Client: What is the target, and where does the binder sit on it?

Consultant: It is a STAS domain-containing protein from Thiomicrospira, possibly just one domain of it. The site combines the N-terminal strand with a neighbouring helix and nearby loops. The binder is a nanobody, and both chains are numbered sequentially.

Client: The target sequence is: MSSQVTLPENLTIHHINDHFAELKQSILSENENLVFDAGQIDSIDTSGLQMLLALVENLKSREVSFNWQNVNSTLKDNALNIGLVSQLQLQ

The starting nanobody is: QVQLVESGGGSVQAGGSLRLSCAASGVTSSIKLMGWFRQAPGKQREFVAAIKTRIPMTYYADSVKGRFTITRDNAKNTMYLQMDSLKPEDTAVYYCNAGSPGRPDGPWDYWGQGTQVTVSS

In silico complex, binder last:
């Protein structure tokens, strides 16, 4: 069994709280392969990037494998601007 | 308290496509996960796919990943299973299910009556 999460269009401080609490809880219970689908991300700020980093660091600390799909320029450019490309494993 | 109605089953040749629908009605506010299981003749019921109702997170059995796509229309409380590249081994009765488990291996509260999918070679 494998899991896929489609990240929302708006990963910003105004949209983070309710969606990401449930998303975080779901990811904390995963022990199998996880795929992040980034294709719908339209806006992301520092709060959104730090939330993604927290999710990725949790997966790394538990040795749960994950992959990105459909990484777009919105995600990659914003991660580059604050130096998180390597930590998020965005190629 | 919750009623699940499946539709879209039928017969198709190998390589073909079908789309299953499952409409949920009644008191649906406690439903956090909807999904599909299937049972072929003489086999145990097996997990196929599931989708969370409040976040866009999906689960697939390895045997169907890349061929099947589960989606949900929140406004209609309806879930869909798009089944592409169908194989004879996909022949089964497909059951819609719903509940509040955090993962597909948790307990499920509601089950549909099933819809037959037949894939001929």

How do they meet?

Consultant: The structures and binding changes I describe are a model's predictions, not observations. Binder P56, T58 and Y60 pair backbone to backbone with target T6, Q4 and S2, as in a β-sheet. Binder I55 rests against helix residues E22 and L23, while binder R103, in CDR3, forms a salt bridge with target E30.

Client: What does the first candidate, T58→V in CDR2, do?

Consultant: It is predicted to strengthen binding and becomes the working design. Both residues pair with the backbone of target Q4. Valine trades threonine's additional hydrogen bond there for packing against Q4, and binder Y59 settles against target E30. Valine keeps the branched shape that suits strands, so the hydroxyl seems dispensable.

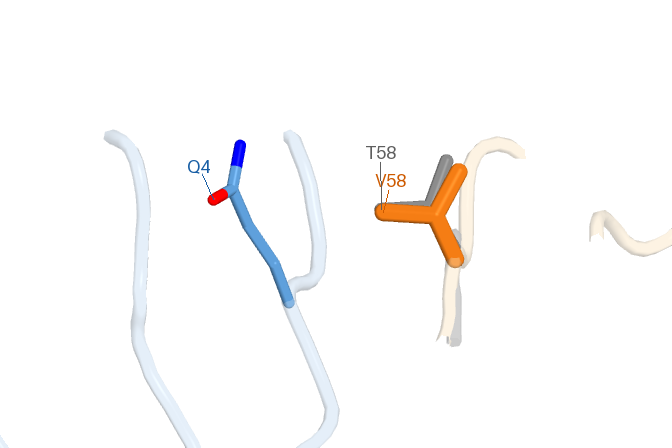
T58→V beside target Q4, with the old side chain gray, the new one orange and target residues blue. The close-ups each come from a single predicted structure, whose polar contacts are dashed; a bond that most other predictions lack is treated as absent in the text.

Client: And Y59→W in CDR2 with G102→L in CDR3?

Consultant: The modelled interface improves, and both edits are carried forward. Like tyrosine, tryptophan lies against target M1, S3 and E30 and hydrogen-bonds to E30, but it offers a broader ring. Leucine reaches target Q25, where glycine had no lasting contact, and binder M57 now meets target S26. Either edit could supply the gain.

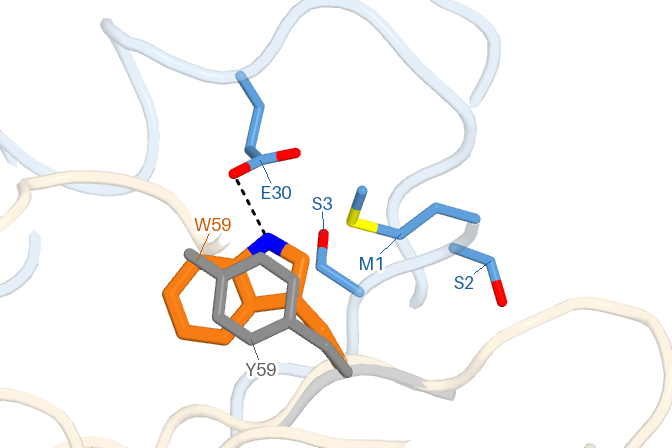
Y59→W with target M1, S2, S3 and E30.

Client: What about I55→V with V58→T, both in CDR2?

Consultant: Predicted binding is weaker, so the working design stands. V55 still touches target E22 and L23, and T58 still pairs with Q4. Restoring threonine reverses an earlier gain, which may be explanation enough; the shorter side chain at 55 cannot be judged separately.

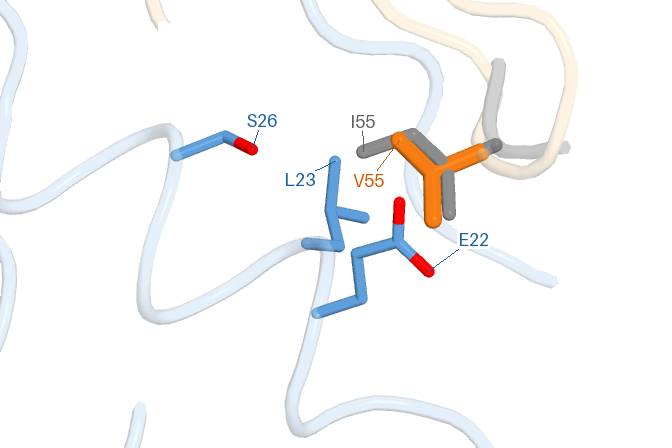
I55→V with target E22, L23 and S26.

Client: How does the binder's S29→F, in CDR1, fare?

Consultant: Predicted binding is essentially unchanged, and the edit is not kept. Neither residue has a persistent contact with the target, so the ring apparently has nothing to cover. Elsewhere, binder D62 loses a hydrogen bond to the backbone of target M1, at no evident cost.

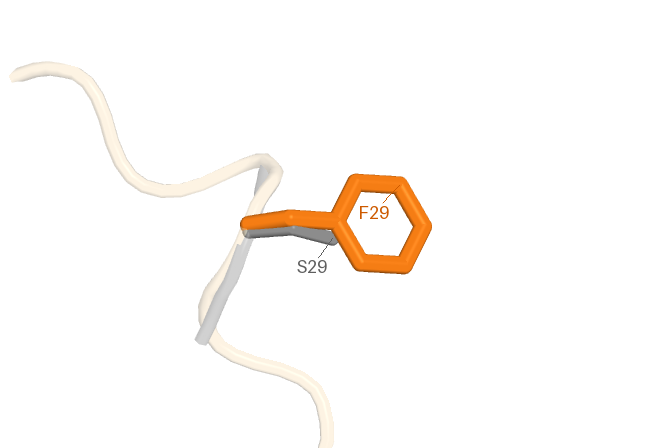
Binder S29→F, with no target residue close enough to draw.

Client: Next is V58→I with P104→V in CDR3.

Consultant: This candidate is far less likely to bind, by the model, and is dropped. In the working design, V58 pairs with target Q4 and P104 touches M1. The variant cannot be placed reliably, so its contacts are unknown. Extra bulk beside the strand or a looser CDR3 without proline could be responsible.

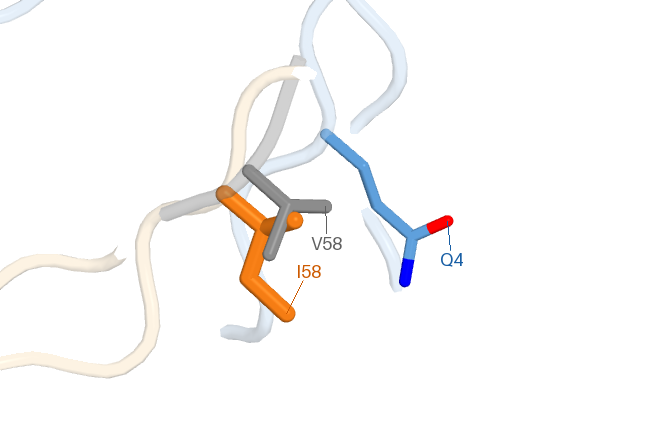
V58→I beside target Q4.

Client: What happens with I55→L and V58→S?

Consultant: They are predicted to destabilize the complex greatly, and neither is kept. L55 still meets target E22 and L23, S58 retains the Q4 pairing, and binder P56 even gains contact with L23. The contacts do not explain the loss. Both edits remove β-branching, which may matter in and near the paired strand.

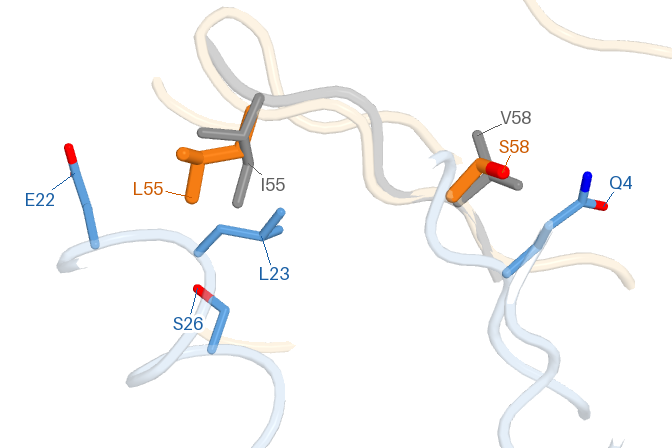
I55→L and V58→S with target Q4, E22, L23 and S26.

Client: And V58→T, W59→Y and, in CDR3, G106→E?

Consultant: Predicted binding is much weaker, and the working design stays. T58 keeps the pairing with target Q4, and Y59 the contacts with M1, S3 and E30. Position 106 stays clear of the target as either residue. Binder D62 loses its bond to M1, but that seemed harmless before. Undoing the earlier edits at 58 and 59 may contribute, though glutamate's share is unknown.

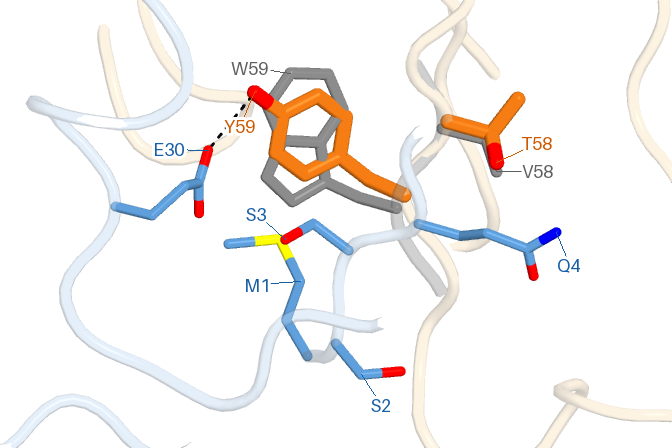
W59→Y and V58→T with target M1, S2, S3, Q4 and E30.

Client: What does W59→L with P104→Y give?

Consultant: The pair is predicted to weaken binding sharply and is set aside. No dependable arrangement emerges for the complex. Both original residues touch target M1, and W59 also covers S3 and hydrogen-bonds to E30. Leucine's side chain cannot donate that bond, and tyrosine is bulkier and less constraining than proline, so either could disturb this patch.

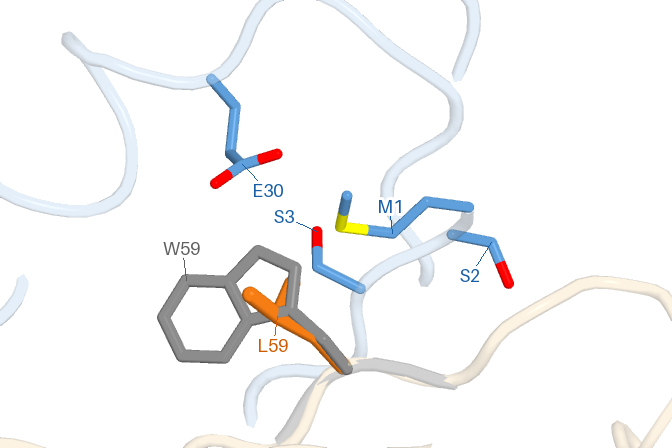
W59→L laid onto the earlier design's pose, with target M1, S2, S3 and E30.

Client: What about P107→E alone, in CDR3?

Consultant: The modelled interface deteriorates severely, so proline stays. P107 has no sustained contact with the target, yet the variant's position becomes uncertain. The contacts offer no explanation; an indirect effect on loop shape in this sequence is possible.

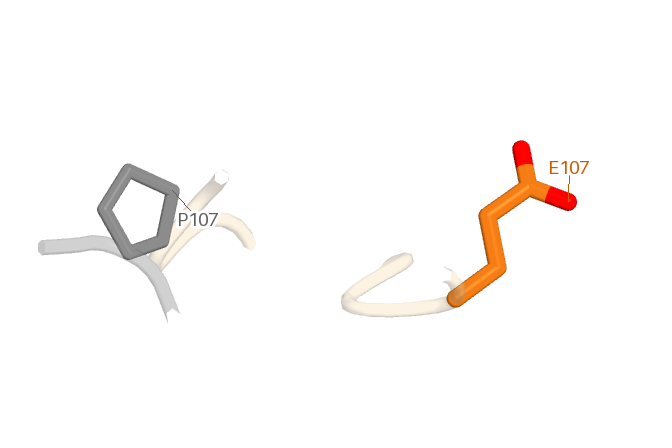
P107→E laid onto the earlier design's pose, with no target residue close enough to draw.

Client: Now R54→S, P56→D and V58→A, all in CDR2?

Consultant: Together they make binding far less likely, by the model, and are discarded. Before, R54 grazes target E22, P56 lies against and pairs with T6, and V58 pairs with Q4. Afterwards the nanobody sits differently, and none of these positions holds the target. Aspartate and alanine suit strands less well than valine, and the added negative charge may be unwelcome near E22, but no single cause is isolated.

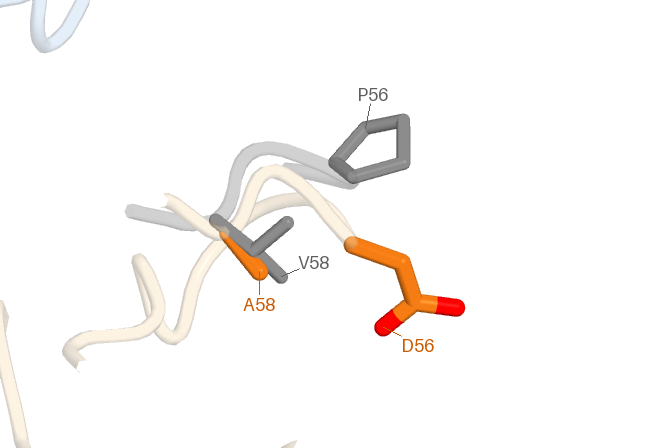
P56→D and V58→A with the old binder laid onto the new pose and no target residue close enough to draw.

Client: How about V58→N with W59→H?

Consultant: Predicted binding drops steeply, and the working design is unchanged. N58 preserves the pairing with target Q4. Histidine hydrogen-bonds to S3 but gives up tryptophan's packing across M1, S3 and E30 and its bond to E30. The smaller ring probably covers too little, and polar asparagine may add to the loss.

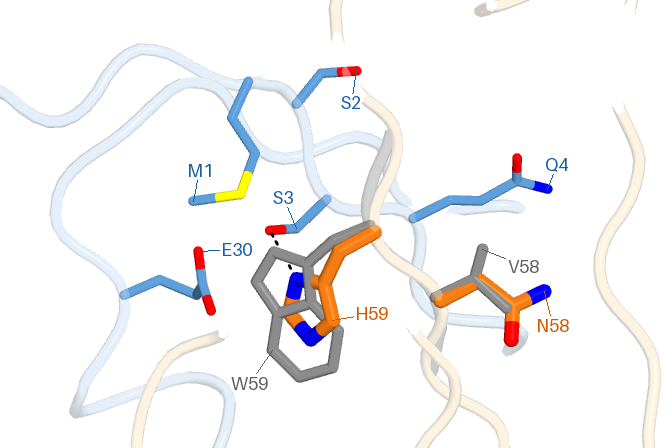
W59→H and V58→N with target M1, S2, S3, Q4 and E30.

Client: And I55→F with V58→S?

Consultant: These are predicted to destabilize the complex substantially and are not adopted. Phenylalanine adds target V5 to the E22 and L23 contacts, and S58 still pairs with Q4. However, binder K65 now only leans on target S2 instead of hydrogen-bonding, and binder R103 loses a bond to target N31. The ring may shift the fit, although serine at 58 is common to this and an earlier large predicted loss.

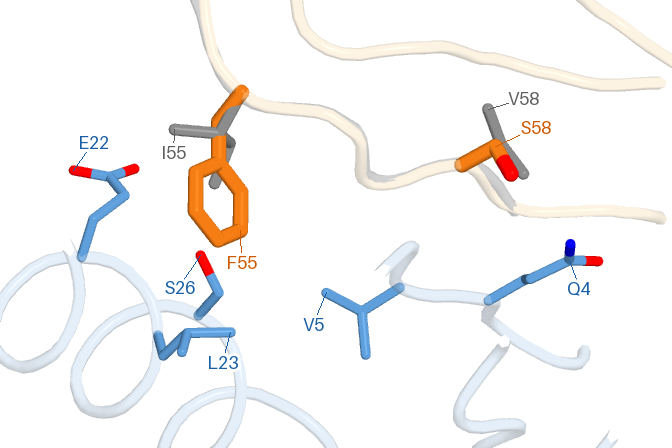
I55→F and V58→S with target Q4, V5, E22, L23 and S26.

Client: What comes of I55→V with P56→K?

Consultant: Predicted binding is stronger, and this becomes the working design. V55 keeps target E22 and L23 and also touches H19. Lysine retains proline's pairing and packing with T6, while its long side chain adds a hydrogen bond to Q40. That bond is a plausible source of the gain, but the edits are not separated.

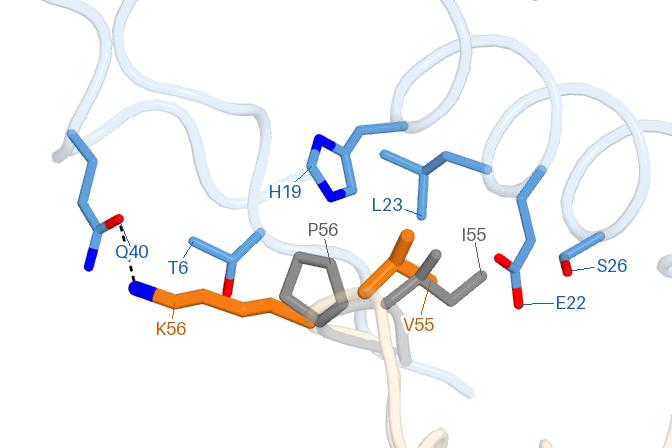
P56→K and I55→V with target T6, H19, E22, L23, S26 and Q40.

Client: What does P107→E do in this working design?

Consultant: Again it is predicted to weaken binding greatly, and it is left out. Proline still makes no lasting contact, and the variant again has no reliable placement. The CDR2 edits evidently do not offset its effect.

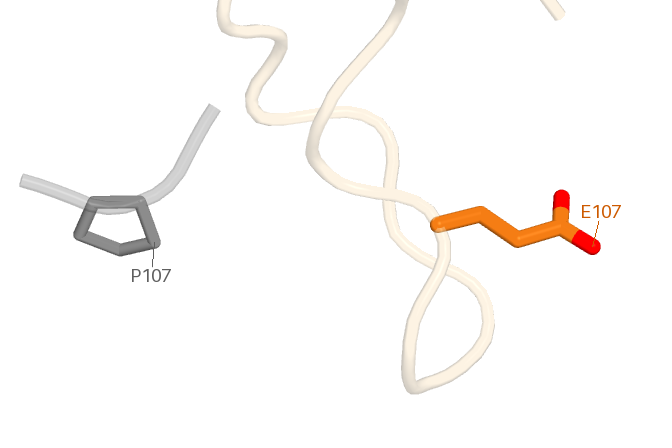
P107→E laid onto the earlier design's pose, with no target residue near enough to show.

Client: And V55→I, G106→E and P107→E together?

Consultant: The combination is predicted to stabilize the complex, and all three edits enter the working design. I55 keeps target E22 and L23 but lets go of H19. Neither glutamate engages the target, just as the glycine and proline did not, but binder D105 now touches M1. Perhaps the adjacent edits reshape CDR3 together, though isoleucine may contribute too. The effect of E107 clearly depends on its company.

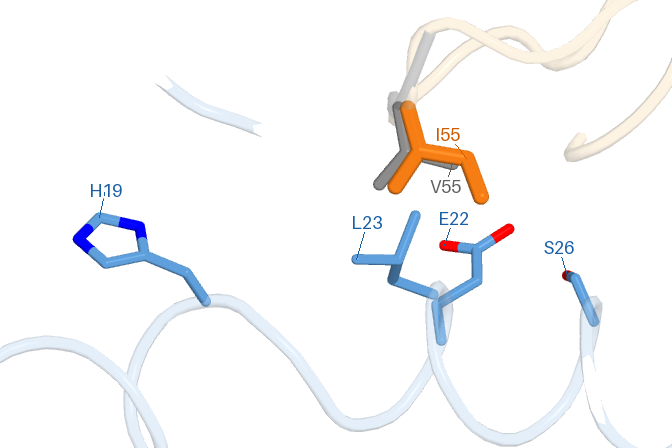
V55→I with target H19, E22, L23 and S26.

Client: What about P104→T with D105→E in CDR3?

Consultant: The modelled interface deteriorates drastically, and both edits are rejected. P104 and D105 each touch target M1, whereas the variant has no trustworthy position. Losing proline's rigidity or lengthening the acidic side chain could unsettle that end of the interface.

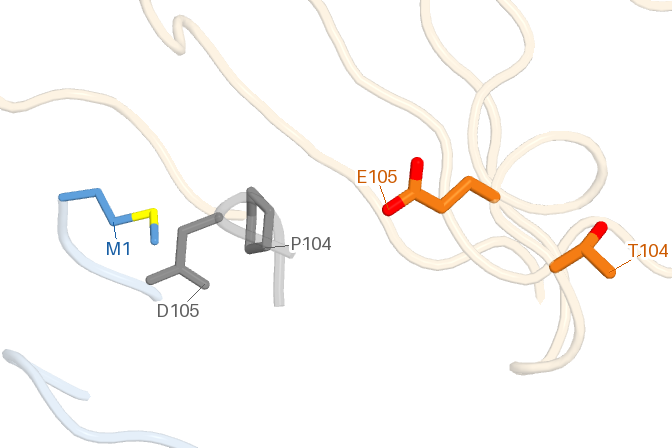
D105→E and P104→T laid onto the earlier design's pose, with target M1.

Client: Which design is best overall?

Consultant: The one carrying P56→K, T58→V, Y59→W, G102→L, G106→E and P107→E. Its predicted binding is much stronger than the starting nanobody's, and its interface is modelled with confidence.

Its sequence is: QVQLVESGGGSVQAGGSLRLSCAASGVTSSIKLMGWFRQAPGKQREFVAAIKTRIKMVWYADSVKGRFTITRDNAKNTMYLQMDSLKPEDTAVYYCNAGSPLRPDEEWDYWGQGTQVTVSS

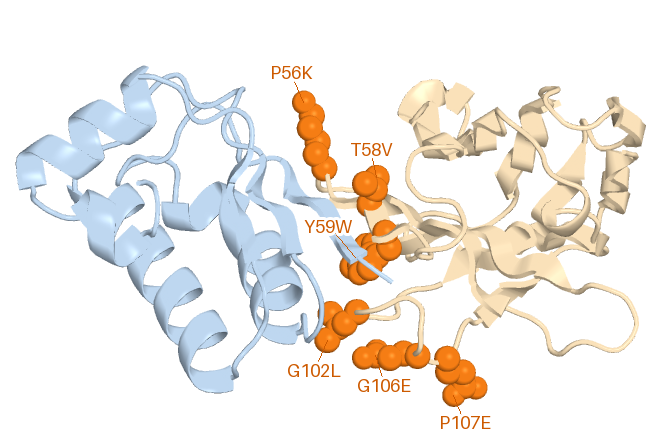
The whole final complex, with the target pale blue, the binder pale orange and side chains that differ from the start as orange spheres.

Client: So what does this target want from a binder?

Consultant: The predictions favor backbone pairing from binder 56, 58 and 60 to target T6, Q4 and S2. Position 58 does best with small, branched, nonpolar valine. They favor lysine at 56, reaching target Q40, and a large hydrogen-bonding aromatic at 59, covering M1, S3 and E30.

Along the target helix, the favored design has isoleucine or valine at binder 55 against E22 and L23, M57 against S26, and L102 against Q25. Binder K52 and R103 supply positive charges for target E22 and E30, while binder F47, P104 and D105 gather around target M1.

The predictions discourage polar or differently sized residues at 58, smaller side chains at 59, leucine or phenylalanine at 55, and replacing P104, although most of that evidence comes from combined edits. They also disfavor glutamate at 107 as a lone edit, supporting it only alongside E106 and I55.